Q: A phenylalanine on one of the target's helices sits amid the binder's hydrophobic side chains. The target is a bacterial HK97 gp10 family phage protein, and the binder is a 77-residue miniprotein.

Target: MIQKVISNFARNKQSERRQSIRRNLLRLEAKIGGQVFGKIPAGHSREFFCLDEHSWVWHEEWIDHNGNRQSMTTRYEIRPSGLIKVQNGHYQPVSYEEAKRFKVATDRYFKRVRSEIYASI

Starting binder: MEEKLERLKNSENFFENAEEIKQELKRMYENGEDLKEIKDLLLKLMEIVEKHEGDAKKSAITLAKIFGLLRLVLIDE

Computed backbone of the complex, before any changes:
Amino acid sequence: MIQKVISNFARNKQSERRQSIRRNLLRLEAKIGGQVFGKIPAGHSREFFCLDEHSWVWHEEWIDHNGNRQSMTTRYEIRPSGLIKVQNGHYQPVSYEEAKRFKVATDRYFKRVRSEIYASI
Amino acid sequence: MEEKLERLKNSENFFENAEEIKQELKRMYENGEDLKEIKDLLLKLMEIVEKHEGDAKKSAITLAKIFGLLRLVLIDE
Repeated sequence: MIQKVISNFARNKQSERRQSIRRNLLRLEAKIGGQVFGKIPAGHSREFFCLDEHSWVWHEEWIDHNGNRQSMTTRYEIRPSGLIKVQNGHYQPVSYEEAKRFKVATDRYFKRVRSEIYASI
Repeated sequence: MEEKLERLKNSENFFENAEEIKQELKRMYENGEDLKEIKDLLLKLMEIVEKHEGDAKKSAITLAKIFGLLRLVLIDE
């Protein structure tokens, strides 16, 4: 009886440790991703991260000209037909210039997360 | 595996060969092989793909696939 309690506690502690590592990892990745185009302006927030092999998420919050806090989440999907973005359920092709910026962003993201997180651990 | 990574750098079928190497590393992970070795190989593969001057869409997809496995390995390490 006591041995099972200790084993269950140890197993739960290992699961919590792994979950903590995952949360910290995702936090660091998103923070790095938000910085791929330079310093984040004061009062703004930016997050950019790889969701899966075909999907990326850009999230930005800012203060508009009326002083109201705004937010926008853009999902980028890499499809055989090309790069698609989704905002508020609306699908549209990504322009050539935005696709170039997306390429730069993902290149910087992978280089930074590889060197700053994964290679250092 | 190191030999496969060296051959990949100048491969004519770069992205196909990179995918094959990634799938082999995935099988090693699924079979419970050494996580530190798998991580080191994934980091090397990722660097090779990052340095390859090829189709941008194929590069992004390939890097994202490698990165997805790298996350799993790191979390389990």

How do they meet?

A: That phenylalanine is the target's F110. Binder helices 3 and 4 cover it and the target's Y118, with salt bridges to target R18, E29 and R114. Every structure and outcome here is a prediction, not a measurement.

Q: Would swapping the starting binder for L74I+E77Q improve our hit?

A: Yes, an improvement is predicted, and this becomes the parent sequence. Binder I74 keeps the leucine's contacts with target L25, Y118 and I121. Q77, in the binder's tail, grazes I121 where glutamate had no lasting partner, and binder K39 now also rests on I121. Neither change can be credited alone.

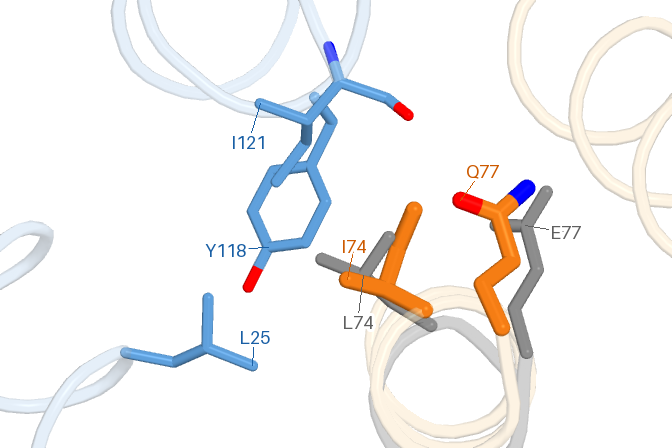
L74I+E77Q beside target L25, Y118 and I121, with old side chains gray, new ones orange and target residues blue. The close-ups each come from a single predicted structure, whose polar contacts are dashed; some don't hold up in repeat predictions, and the text doesn't count them.

Q: Is the R71F version a better binder than the parent sequence?

A: No, it is predicted to be far poorer. R71, on binder helix 4, forms a salt bridge with target E29 and a hydrogen bond to the backbone of target C50. Phenylalanine can do neither, which probably explains the loss, though this design cannot be placed reliably on the target.

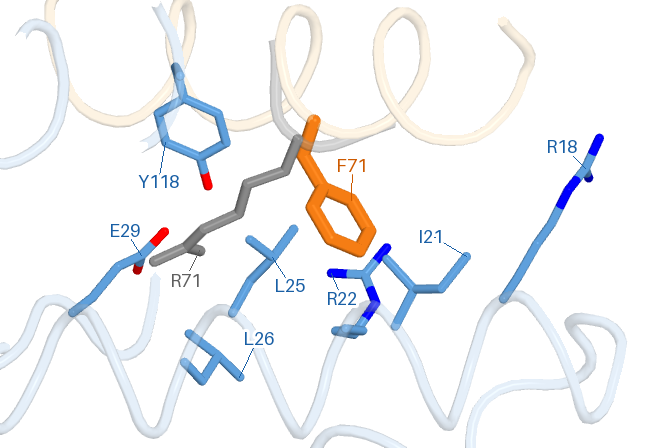
R71F with target residues including R22, L25, L26 and E29.

Q: Should L63W be avoided?

A: Yes, predicted binding drops. Both side chains reach target F110 from helix 4, but with tryptophan, binder E47 and E50 stop packing against target R114, and binder F67 leaves target E29. The bulky ring may nudge its neighbors out of place.

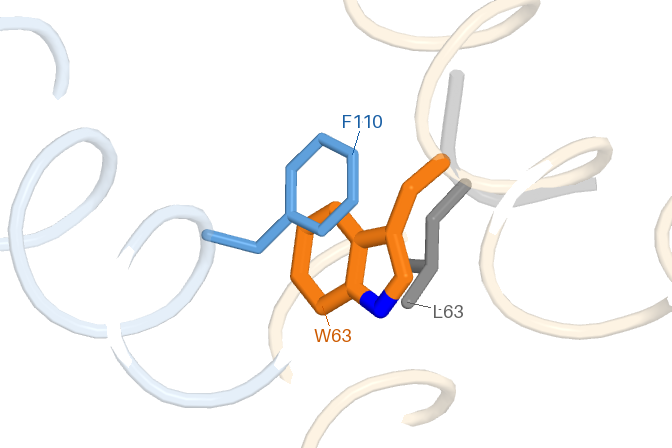
L63W beside target F110.

Q: What would you anticipate from F67Y+R71M?

A: A large computed decline. On helix 4, Y67 hydrogen-bonds to target E29 but loses the phenylalanine's contacts with target Y109 and V113. M71 lies against target L25 and L26, giving up arginine's salt bridge and backbone bond. That loss is a plausible cause, given R71F, but tyrosine may contribute.

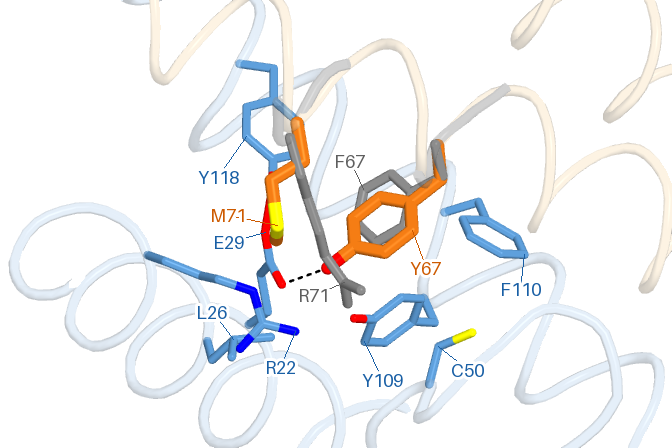
F67Y+R71M with target residues including E29, C50, F110 and Y118.

Q: Would switching to K39L+Q77F improve the binder?

A: No, a large setback is predicted. K39, on helix 3, touches target I121 and hydrogen-bonds to its backbone, while leucine finds no stable partner. F77 settles against I121, which glutamine only brushed, and binder I74 loses target L25. This design cannot separate the two changes.

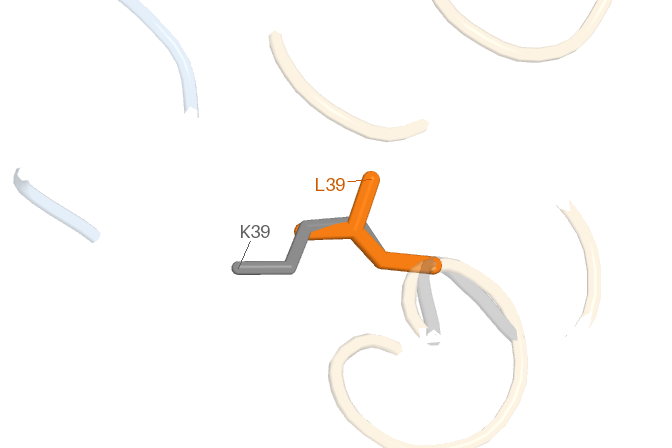
K39L, with the old binder laid onto the new pose and no target residue near enough to draw.

Q: Does L70F bind better than the parent sequence?

A: No, it is modelled as a much poorer binder. This helix 4 position still meets target Y118, but binder M46 loses target F110 and binder K39 stops resting on target I121. The larger, rigid ring may keep helix 3 from seating properly.

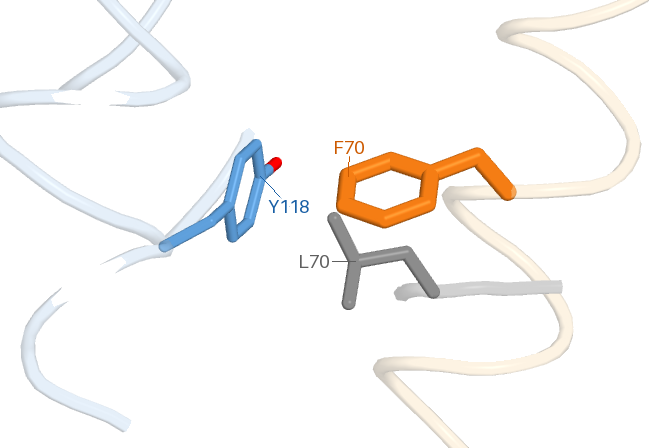
L70F beside target Y118.

Q: Is K57R one to avoid?

A: Not necessarily; it is predicted to be neutral, and the parent sequence stays. Arginine keeps this helix 4 position against target I78 but loses lysine's hydrogen bonds to the backbone of target R79 and P80, so those bonds seem dispensable.

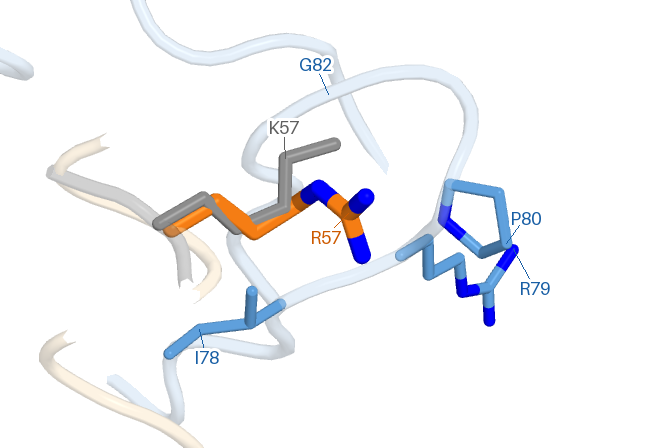
K57R with target I78, R79, P80 and G82.

Q: What outcome would you expect from M46F?

A: A decline in predicted binding. Either residue reaches target F110 and R114 from helix 3. Binder K39 and E50 gain hydrogen bonds to the target backbone, while K39 loses its packing with target I121, and binder E47 with R114. Flexible methionine may fit this spot more easily than a ring.

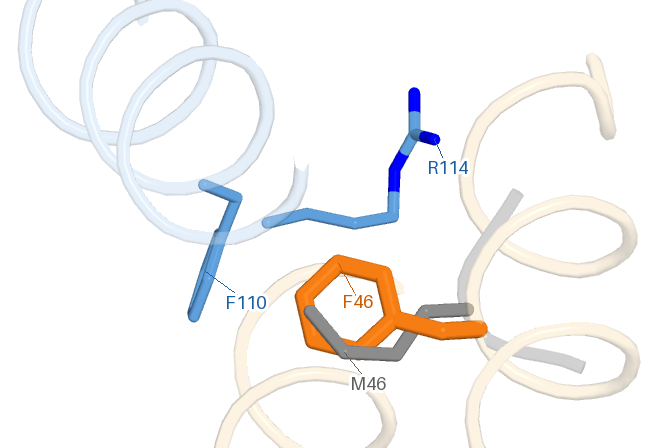
M46F beside target F110 and R114.

Q: Would N10S+L63A improve on the parent sequence?

A: No, it is a predicted setback. Position 10, on helix 1, has no consistent target contact either way. A63 still touches target F110, but packing is lost between binder K39 and target I121, and between binder E50 and target R114. Alanine may be too small where tryptophan seems too large, though N10S cannot be ruled out.

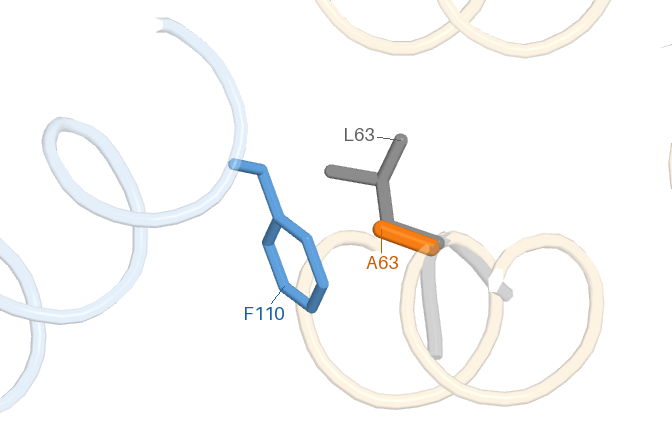
L63A beside target F110.

Q: Is the A60I version the better binder?

A: Yes, by a large predicted margin, and it becomes the parent sequence. Alanine, on helix 4, only skims target I78 and F110. Isoleucine nestles against target W56, I78, F102, K103 and T106. Its branched side chain probably fills a largely hydrophobic pocket between the target's strands and helix, outweighing binder E50's lost packing against target R114.

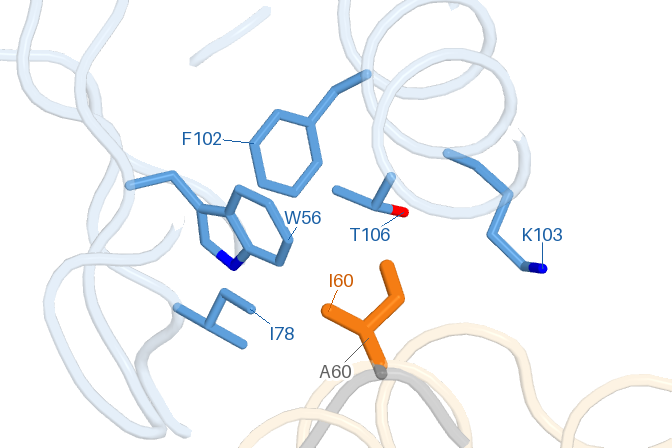
A60I among target W56, I78, F102, K103 and T106.

Q: Should F67L be avoided?

A: No, it boosts predicted binding and joins the parent sequence. Phenylalanine touches target E29, C50, Y109, F110, V113 and Y118, while leucine keeps just F110 and Y118. At target R114, binder E47 gains a salt bridge and E50 packs again, though binder L43 loses contact. The smaller side chain may let the helices settle better.

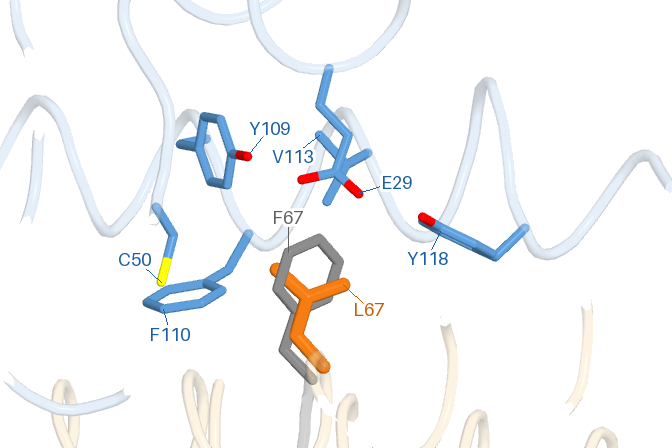
F67L among target E29, C50, Y109, F110, V113 and Y118.

Q: What would you anticipate from K39L alone?

A: Essentially no change in modelled binding, so lysine stays. Leucine gives up the backbone bond to target I121 and only brushes target Y118, while binder L43 and L67 pick up target A119 and C50, respectively. This casts suspicion on Q77F in the earlier pair, although the parent sequence has since changed.

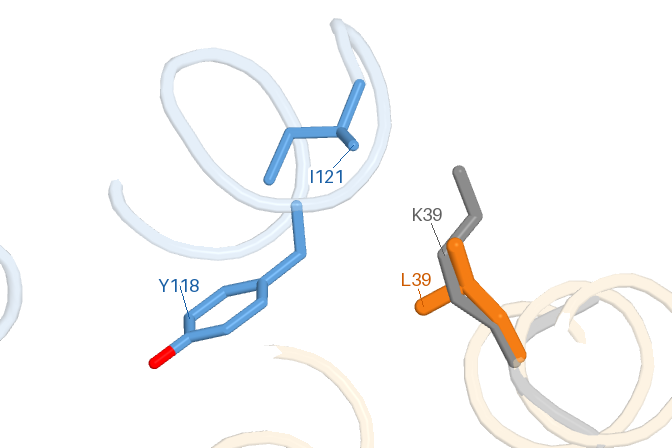
K39L near target Y118 and I121.

Q: Would swapping to A64G+I74V improve our hit?

A: No, it is predicted to be a lateral move and is not kept. On helix 4, glycine trades alanine's packing against target E53 for glancing contact with C50, E53 and F110. Valine retains target L25, Y118 and I121. New contacts from binder I61 to E53 and binder I75 to L25 may compensate for the smaller residues.

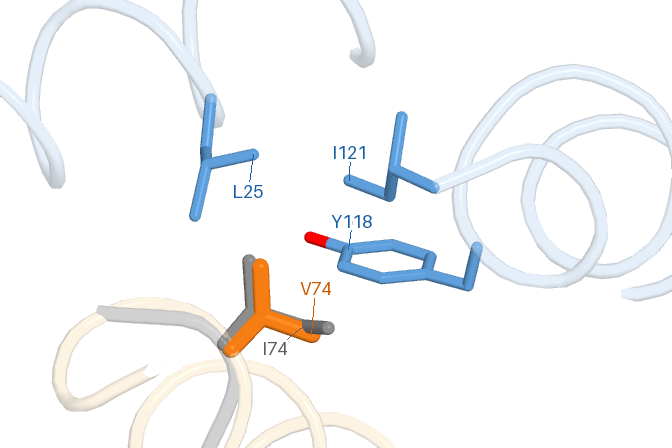
I74V beside target L25, Y118 and I121.

Q: Is E50D+I74R a better binder than the parent sequence?

A: No, they are predicted to be on par. D50, on helix 3, keeps the salt bridge to target R114, but shifts its packing from F110 and R114 to target K111 and nears the like-charged target D107. R74 still lies along target L25 and Y118, presumably using its hydrocarbon stem, and swaps I121 for a backbone bond to target I117. Binder L43 gains contacts, while E47 loses R114 and K39 loses its backbone bond, so the effects may cancel.

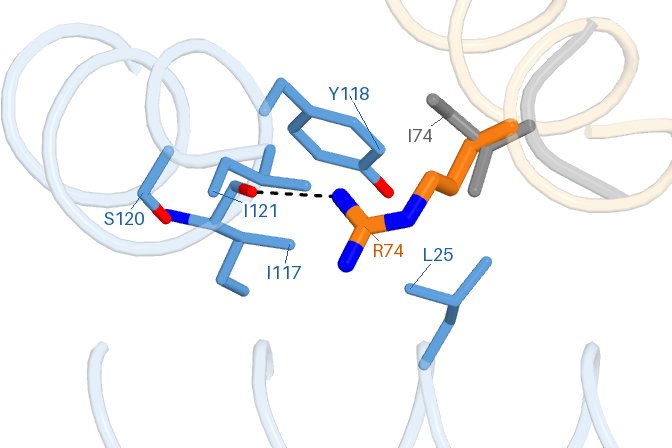
I74R with target L25, I117, Y118, S120 and I121.

Q: Should we steer clear of E47Q?

A: Not necessarily; its computed effect is neutral. On helix 3, glutamine still leans on target R114 but cannot form the salt bridge. That bridge therefore seems unlikely to explain the benefit of F67L by itself.

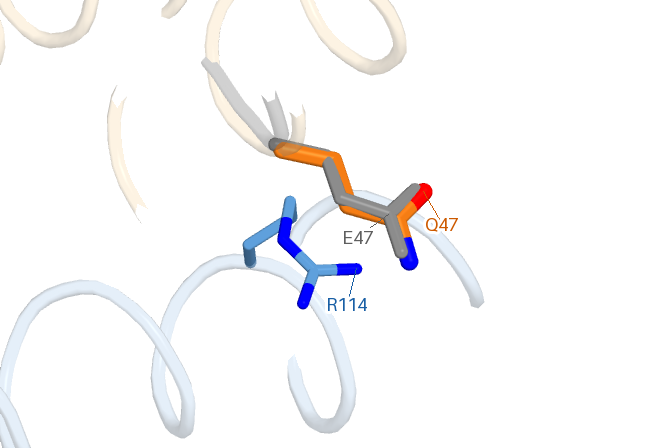
E47Q beside target R114.

Q: What would you expect from D76M?

A: Essentially unchanged predicted binding. At the end of helix 4, methionine replaces aspartate's salt bridge to target R18 with packing against the same residue, which apparently serves about as well.

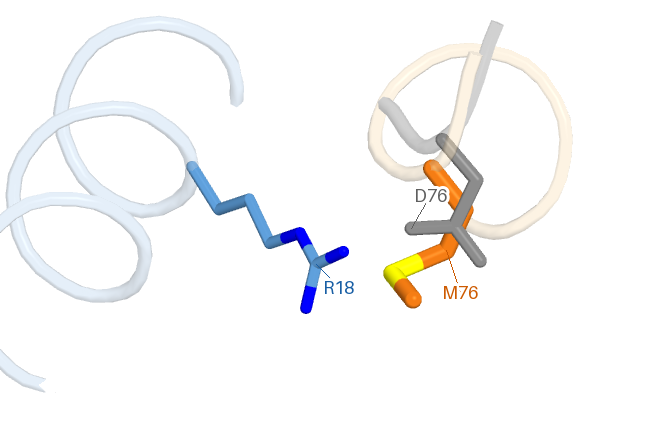
D76M beside target R18.

Q: Which design comes out best overall?

A: The one carrying A60I+F67L+L74I+E77Q, predicted to bind far better than the start, with a confidently modelled interface.

Its sequence: MEEKLERLKNSENFFENAEEIKQELKRMYENGEDLKEIKDLLLKLMEIVEKHEGDAKKSIITLAKILGLLRLVIIDQ

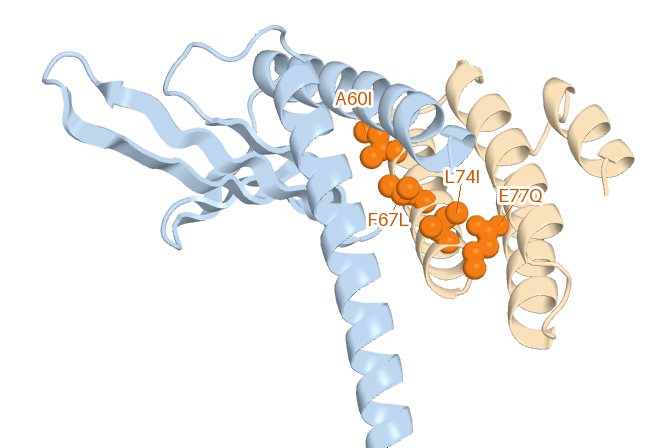
The whole final complex, with the target pale blue, the binder pale orange and side chains that differ from the start as orange spheres.

Q: What does this target want from a binder?

A: The predictions favor an aliphatic face on binder helix 4: isoleucine at 60 for the pocket around target W56 and F102, and leucines at 63, 67 and 70 over target F110 and Y118. They also favor flexible methionine at binder position 46, and arginine at 71 to pair with target E29 and the C50 backbone.

Binder positions 39, 47, 57 and 76 appear more tolerant, as do 50, 64 and 74 in paired changes. The predictions argue against aromatic rings at 46, 63, 67 and 70 and against hydrophobic replacements for R71. Less certainly, they also disfavor alanine at 63 and phenylalanine at 77.